The target was 2,3-bisphosphoglycerate-dependent phosphoglycerate mutase.

Target sequence: MTRKLVLLRHGQSQWNLDNRFTGWVDVDLTEQGRQEAAAAGKLMKDEGLQFDVAYTSVLKRAIHTLQGALKELDQDWLPVHKSWRLNERHYGGLQGLDKAETAAKHGEEQVKIWRRSYDIPPPAMDVTDPGHPGHDRRYATLDRNALPGTESLATTLVRVLPYWHDAIAPQLKAGQTVLVTAHGNSLRALYKYLNDISNAQILELNIPTGIPLLFELDDNLQVQSYRYLGDPEAAKRAAEAVANQGKAK

Starting binder sequence: EEQAVNDNVLRTLAAFDDLRKLRRLAKFLRREFKDNPFVRELFARFDIESEEGLREIRDRARANS

Here is the predicted structure of the unmutated complex.
Amino acid sequence: MTRKLVLLRHGQSQWNLDNRFTGWVDVDLTEQGRQEAAAAGKLMKDEGLQFDVAYTSVLKRAIHTLQGALKELDQDWLPVHKSWRLNERHYGGLQGLDKAETAAKHGEEQVKIWRRSYDIPPPAMDVTDPGHPGHDRRYATLDRNALPGTESLATTLVRVLPYWHDAIAPQLKAGQTVLVTAHGNSLRALYKYLNDISNAQILELNIPTGIPLLFELDDNLQVQSYRYLGDPEAAKRAAEAVANQGKAK
Amino acid sequence: EEQAVNDNVLRTLAAFDDLRKLRRLAKFLRREFKDNPFVRELFARFDIESEEGLREIRDRARANS
Repeated sequence: MTRKLVLLRHGQSQWNLDNRFTGWVDVDLTEQGRQEAAAAGKLMKDEGLQFDVAYTSVLKRAIHTLQGALKELDQDWLPVHKSWRLNERHYGGLQGLDKAETAAKHGEEQVKIWRRSYDIPPPAMDVTDPGHPGHDRRYATLDRNALPGTESLATTLVRVLPYWHDAIAPQLKAGQTVLVTAHGNSLRALYKYLNDISNAQILELNIPTGIPLLFELDDNLQVQSYRYLGDPEAAKRAAEAVANQGKAK
Repeated sequence: EEQAVNDNVLRTLAAFDDLRKLRRLAKFLRREFKDNPFVRELFARFDIESEEGLREIRDRARANS
């Protein structure tokens, strides 16, 4: 019996548009991002998908993308669970900085290392910085040692995994169809885990905004197949556009 | 920041009662974090190929959560 999981990266946010490192800063969708959320919902509806449960982060761009997709699916009533464990990769001290200006200041090669290395995080945000998660009430019940001041893709993956295994995977094993709406790096991390992708291979993966990625899993949740919904060439072009976003102009 | 990684490794290892799933996950964590000193020491201490070792590493992880 095939289990269905859909991964959906949130639509364009204001800081995607402004070309800034976002991470855990709670930036909302642009109008285009809201249109992408609706289009994603239509793609899933046209595919005949009906979900039993959804998961998302505690950041509004993912939450609002999920809401927009569910509206098109006519599934606003769907149980939705939010967790910090699905938050975007934390970009540490780079959060809020213009990507091109950061490349000019630190060199394009250094920024490439921070963006493209599996296990090298950006410089940490100081715990006294007002933007550090330790000062945000949405994380107030979390152990202080769980809160990042920076993350690599590897450390993002390791904080996503408990939620996958404890909350999401049991629903798939129970035969439920699951939608996960989250972020570029947190979904890349989960993708890496599910497909057993090497550290080198995942660095070349770019997840487009607003295009649902449908997985079909067996009873042991091993991936049997996956594909982007809609036109495959459109998904390929969108992924290439993501790959080019951090380059200096 | 290394402490956050170490804590999340333990939380992940604490998540399962099913030893077959725990072994798969433990092998994944050992591979992905092979250069992390805490992770190396953890998996050097506990034999994840045996059921006893899996129970011990899980018990250790649960004691820290």

All structures and binding effects described here were predicted by computation, not measured in a laboratory.

The first variant changed valine 9 to glutamate in the binder's first helix, and predicted binding was reduced. Neither it nor the starting design could be placed reliably on the target, so contacts could not explain the result. Putting a charge in place of a small hydrophobic side chain may have disturbed local packing. The starting design remained the running best.

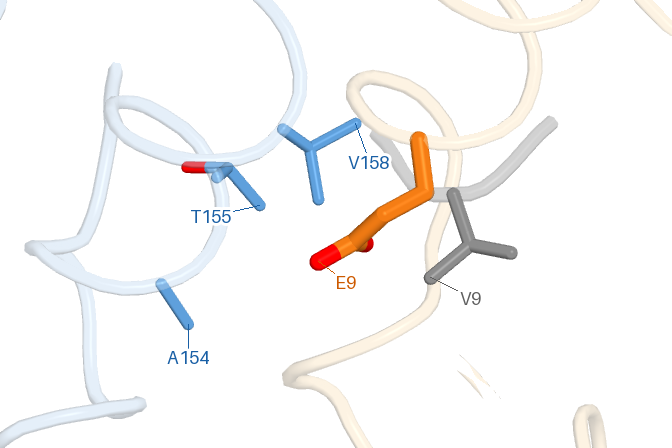
Valine 9 to glutamate near target Ala154, Thr155 and Val158, with the old binder overlaid on the new pose, the old side chain gray, the new one orange and target residues blue. Only one of the repeated predictions is pictured each time, with dashes for its possible hydrogen bonds; the text counts only contacts that most of the models share.

Predicted affinity after mutating leucine 25 to tryptophan, in the binder's second helix, turned out lower. Again there was no dependable binding geometry. Both residues are hydrophobic, which suggested that the trouble lay in the size or shape of the indole ring.

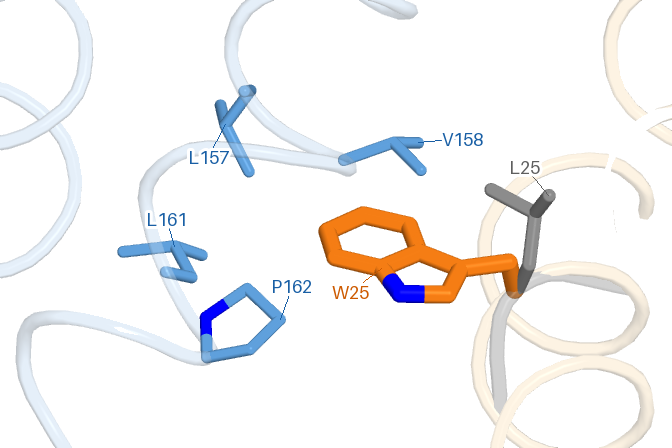
Leucine 25 to tryptophan near target Leu157, Val158, Leu161 and Pro162, with the old binder overlaid on the new pose.

The computed outcome for asparagine 8 to glutamine, compared with the running best, was a loss. This mutation in the first helix kept the amide but set it one methylene farther from the backbone. Reach may therefore have mattered, although the complex was too uncertain to show how.

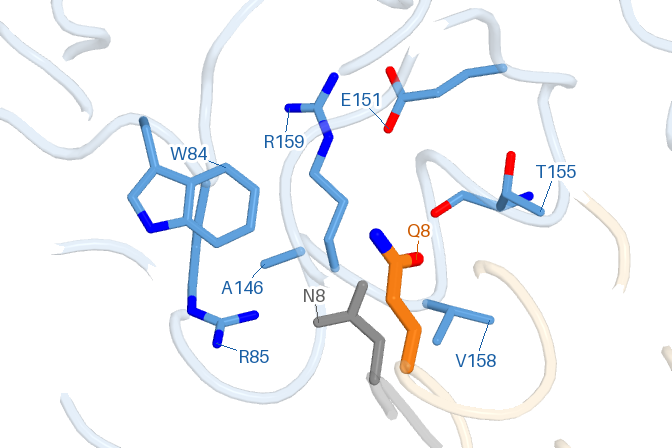
Asparagine 8 to glutamine, with target residues including Arg85, Thr155, Val158 and Arg159.

Glutamate 1 to valine, computed against the running best, came out flat for binding, and the binder's placement stayed unresolved. Chain ends are often mobile and exposed, which might explain why losing a charge there mattered so little. The mutation was not kept.

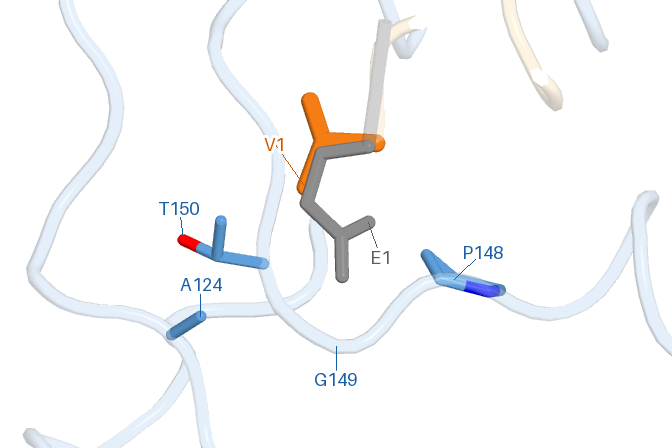
Glutamate 1 to valine, with target Ala124, Pro148, Gly149 and Thr150.

With glutamate 32 changed to tryptophan, the binder was expected to bind worse. The second helix gave up a negative charge and took on a large aromatic ring. Either could have been costly, and there were no trustworthy contacts to distinguish them.

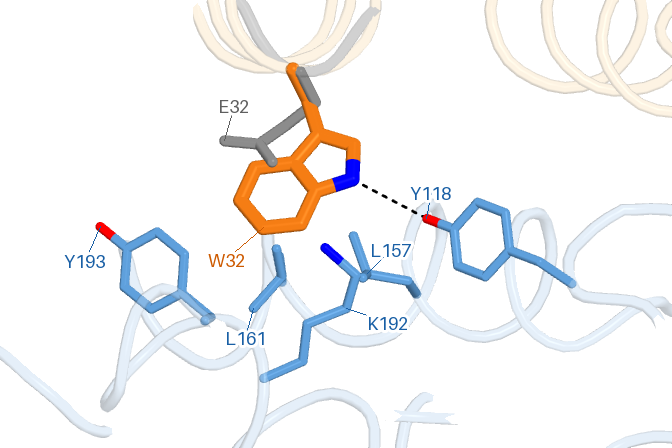
Glutamate 32 to tryptophan near target Tyr118, Lys192 and Tyr193, with the old binder overlaid on the new pose.

After glutamate 32 to lysine together with phenylalanine 33 to tyrosine, modelled binding was reduced. One mutation reversed a charge and the other added a hydroxyl to a nonpolar ring, and the binder still had no settled position. Both variants that removed its Glu32 had fared worse, hinting that the acid was useful, though the tyrosine could also have contributed here.

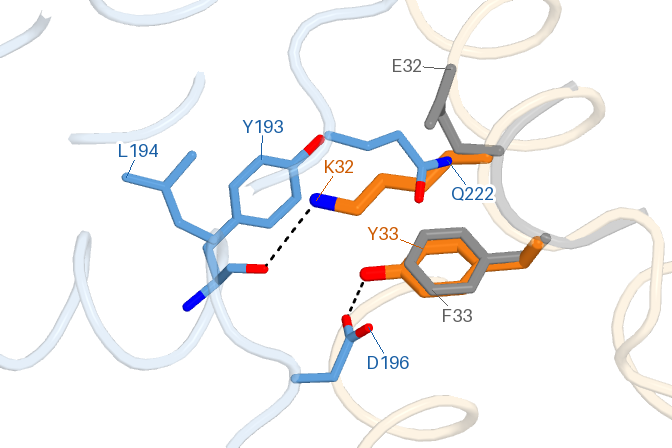
Glutamate 32 to lysine and phenylalanine 33 to tyrosine near target Tyr193, Leu194, Asp196 and Gln222, with the old binder overlaid on the new pose.

Predicted affinity following asparagine 8 to tryptophan turned out lower, with no reliable complex to inspect. Since both a longer amide and a bulky aromatic had lost to asparagine, this binder position seemed to prefer a compact side chain. The starting design was still the running best.

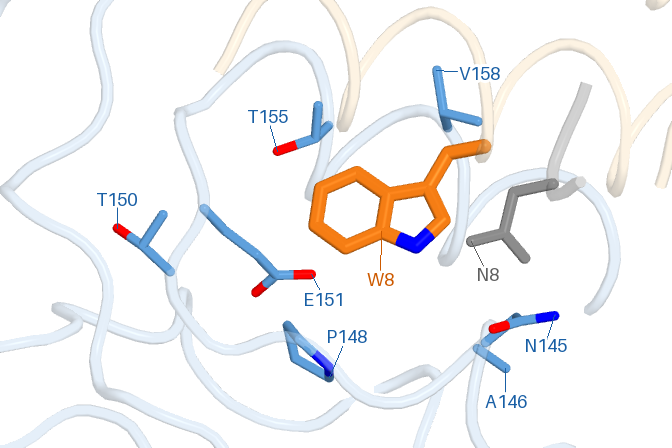
Asparagine 8 to tryptophan, with target residues including Asn145, Glu151, Thr155 and Val158.

For phenylalanine 16 to isoleucine, the predicted outcome relative to the running best was a gain. The binder now took up a well-defined position, with its Ile16, in the loop between the first two helices, resting against target His165. The old phenylalanine's contacts were unknown, but its ring may have been too bulky to let the loop settle beside the histidine. This variant became the running best.

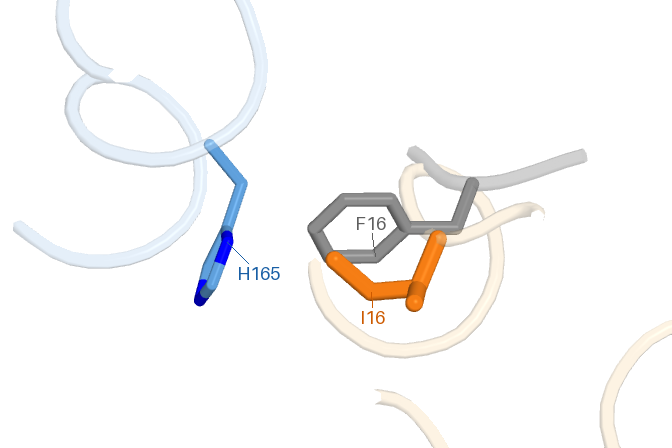
Phenylalanine 16 to isoleucine beside target His165.

Computed against that new running best, arginine 11 to valine was negative for binding. In the binder's first helix, Arg11 had leaned on target Pro162 while sitting near the like charge of target Arg85. Valine removed that apparent repulsion and kept the proline contact, and binder Thr12 also reached Pro162, so the contacts did not explain the loss. One possibility was that beta-branched valine supported the helix less well. Arginine was retained.

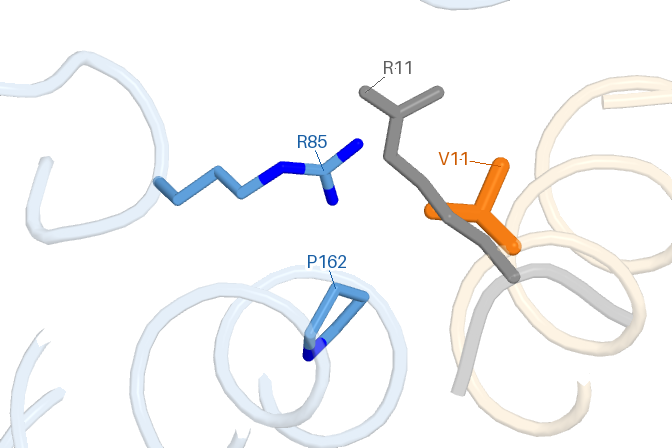
Arginine 11 to valine, with target Arg85 and Pro162.

When lysine 21 was changed to isoleucine, the binder was predicted to bind far better. The lysine, in the second helix, had held a positive charge close to target Lys173, whereas isoleucine nestled against target Asn220 and Leu221. Replacing repulsion with nonpolar packing probably drove the gain.

The effects also spread along the interface. Binder Asn8 met target Pro162, and binder Thr12 met target Pro162 and His165. Binder Arg31 was no longer close to the like charge of target Lys192, while binder Val5 lost touch with target Thr155. Ile21 joined Ile16 in the running best.

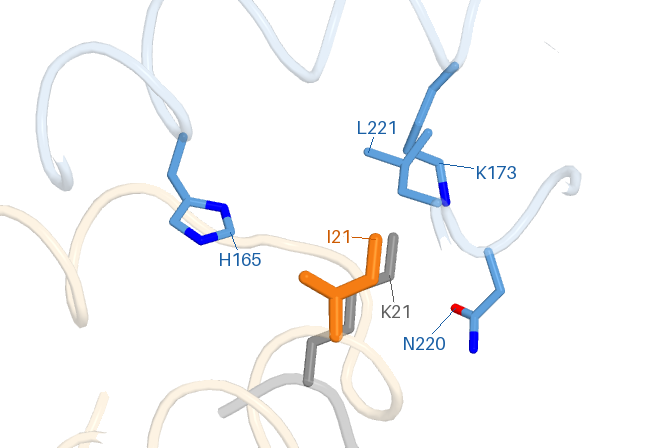
Lysine 21 to isoleucine, with target His165, Lys173, Asn220 and Leu221.

Predicted binding after isoleucine 16 to serine plus leucine 25 to methionine was essentially unchanged. Serine gave up the loop's contact with target His165, while binder residue 25 switched from target Tyr193 to that same histidine. Binder Thr12 also came away from target Pro162 and His165, and binder Ala15 from target Asp166. The flexible methionine may have compensated, or avoiding phenylalanine at position 16 may have mattered more than having isoleucine. The paired mutations could not separate these readings, and neither was kept.

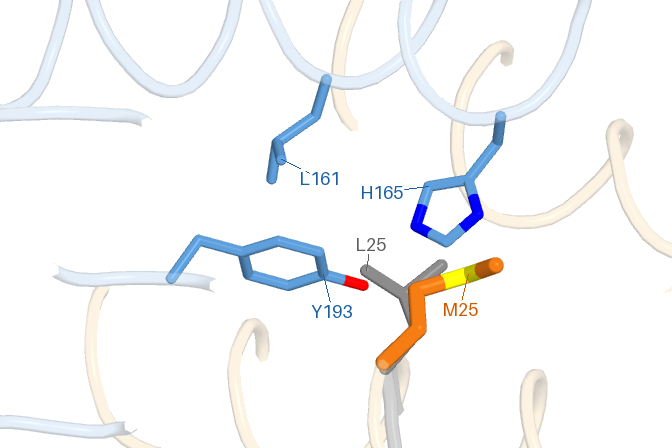
Leucine 25 to methionine, with target Leu161, His165 and Tyr193.

Computed affinity following aspartate 18 to phenylalanine and phenylalanine 28 to leucine turned out far lower. In the running best, Asp18 in the binder's loop formed a salt bridge with target Lys173, and binder Phe28 lay against target Leu157 and Tyr193. The variant could no longer be positioned with any certainty. Losing the charge pair, shrinking the hydrophobic side chain, or both could have been responsible, and the pair was discarded.

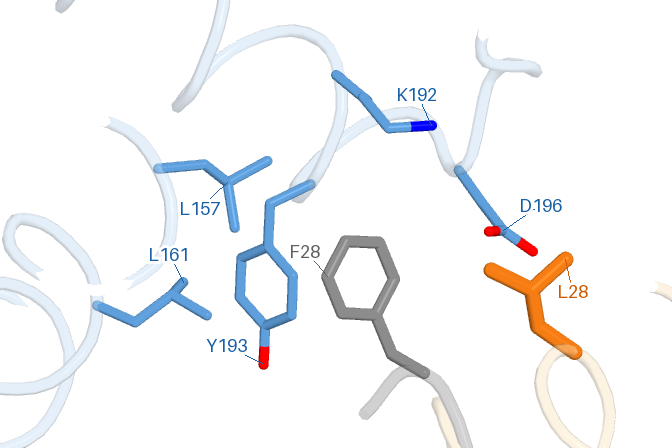
Phenylalanine 28 to leucine near target Leu157, Lys192 and Tyr193, with the variant overlaid on the earlier design's pose.

The predicted outcome for glutamate 1 to histidine with alanine 15 to asparagine was a wash against the running best. Binder Glu1 had lacked a stable partner, and histidine only grazed target Thr150. Binder Ala15 had sat against target His165 and Asp166; asparagine instead hydrogen-bonded to Asp166, and binder Leu25 picked up a contact with His165. A new hydrogen bond must repay the cost of removing water from its partners, which may be why no net benefit appeared. Neither mutation was carried forward.

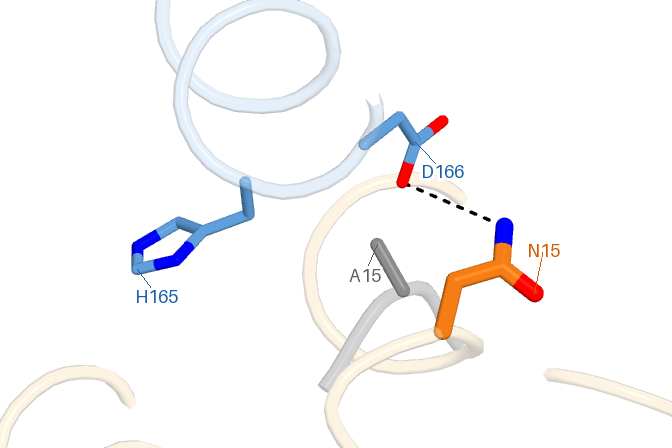
Alanine 15 to asparagine, with target His165 and Asp166.

Glutamate 1 to serine with arginine 20 to valine, computed against the running best, was positive for binding. Serine brushed target Asn145, where glutamate had made no lasting contact. Valine, early in the second helix, lay against target Asn220 just as arginine had. Such similar contacts offered little explanation. A short, rigid side chain might make the Asn220 contact with less loss of freedom, but neither mutation was tested alone. Both entered the running best.

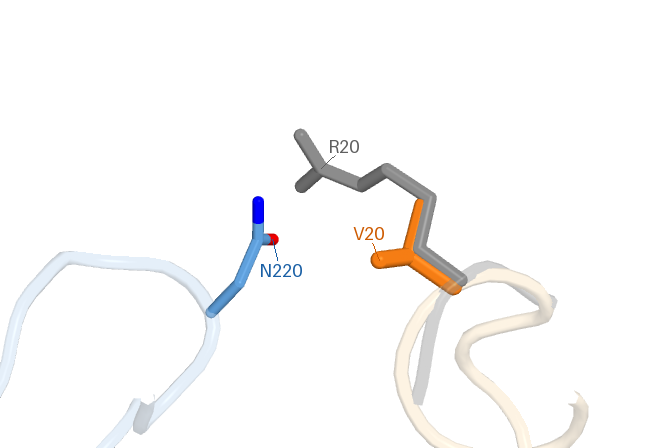
Arginine 20 to valine beside target Asn220.

With threonine 12 changed to phenylalanine, the binder was expected to bind far worse. Thr12, on its first helix, had fitted against target Leu161, Pro162 and His165, and after the mutation no convincing binding geometry remained. The likeliest reading was that this snug site had no room for an aromatic ring. Threonine stayed.

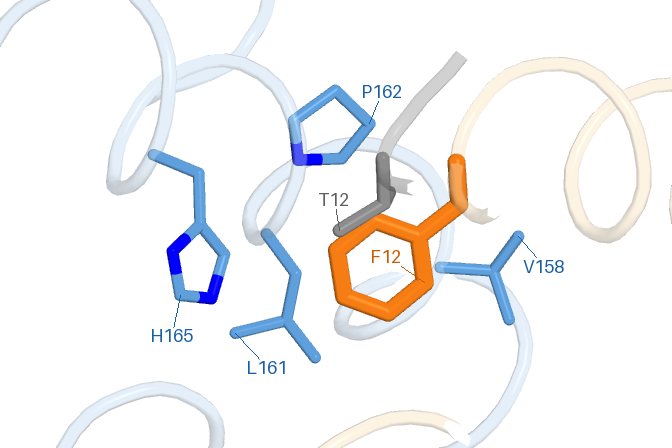
Threonine 12 to phenylalanine, with target Val158, Leu161, Pro162 and His165.

Modelled binding after valine 5 to phenylalanine was about the same. Either side chain rested on target Val158, suggesting that the early part of the first helix had space for extra bulk but little use for it. Elsewhere, binder Glu32 gained packing against target Tyr118, while binder Asn8 lost its contact with target Arg159. The running best kept valine.

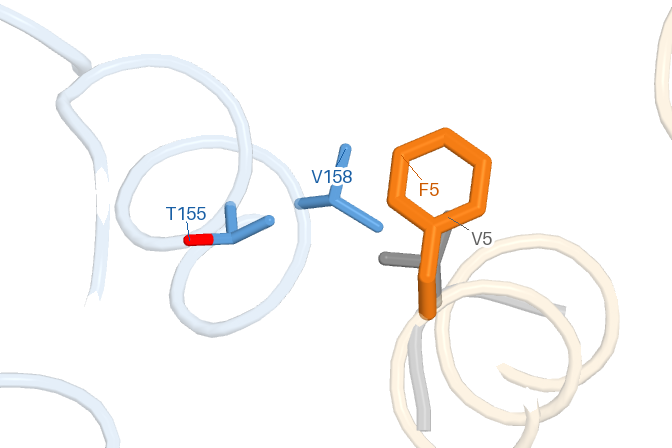
Valine 5 to phenylalanine, with target Thr155 and Val158.

Predicted affinity following arginine 24 to threonine turned out far lower. From the binder's second helix, Arg24 had hydrogen-bonded to the backbone of target Asn220 and to target Gln222. Threonine scarcely reached Gln222, and a new contact between binder Leu25 and target His165 did not make up the difference. Arginine's length and hydrogen-bond donors appeared important for holding this target loop, and the mutation was dropped.

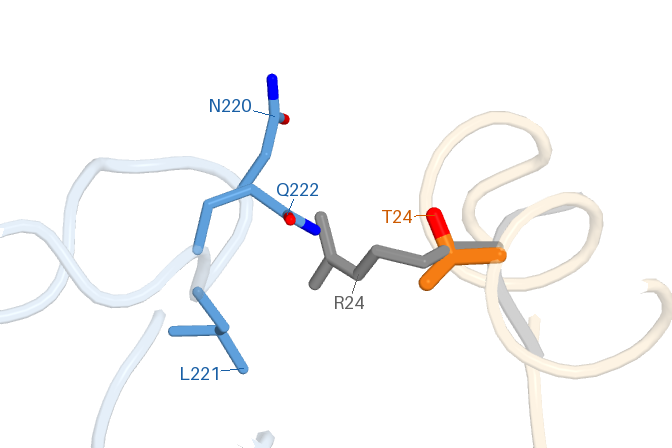
Arginine 24 to threonine, with target Asn220, Leu221 and Gln222.

The best design overall carried glutamate 1 to serine, phenylalanine 16 to isoleucine, arginine 20 to valine and lysine 21 to isoleucine. It was predicted to bind far better than the starting design, through a confidently modelled interface.

Final binder sequence: SEQAVNDNVLRTLAAIDDLVILRRLAKFLRREFKDNPFVRELFARFDIESEEGLREIRDRARANS

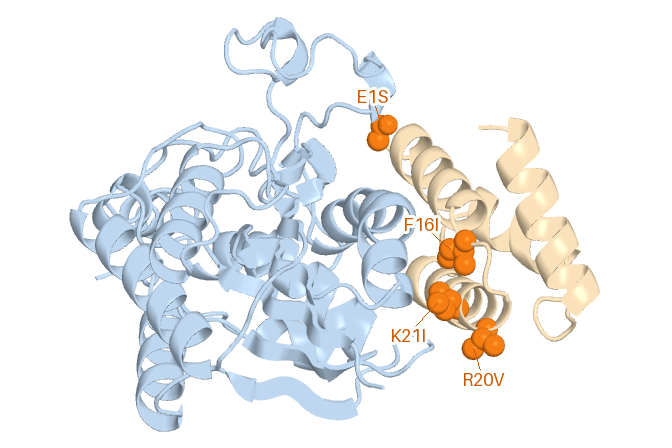
The whole final complex, with the target pale blue, the binder pale orange and the side chains that differ from the start as orange spheres.

Taken together, the predictions favored a binder whose first helix presented compact side chains to the target helix bearing Val158, Pro162 and His165. Binder Thr12 fitted closely there, flanked by Ala15 and by Asn8, which also hydrogen-bonded to target Arg85. Binder position 5 tolerated a larger hydrophobic residue, and position 11 did better with arginine than valine despite the nearby positive charge. Around target Lys173, the favored arrangement was an acid at binder position 18 and a nonpolar isoleucine at 21, with something smaller than phenylalanine at 16. Binder Val20 and Ser1 were supported only as a pair.

Farther along the second helix, the predictions favored a long hydrogen-bond donor, binder Arg24, reaching target Asn220 and Gln222. Binder Leu25, Phe28 and Phe33 covered the hydrophobic surface formed by target Leu157, Val158 and Tyr193. Complementary charges completed the best design: binder Arg31 paired with target Asp196, although it also lay near target Lys192, and binder Glu32 paired with that lysine while hydrogen-bonding to target Tyr118.

The binder features that the predictions argued against were larger side chains at 8 and especially 12, glutamate at 9, tryptophan at 25, a positive charge at 21 and a short side chain at 24. They also disfavored the variants that gave up the acid at 32, or that replaced Asp18 and Phe28 together.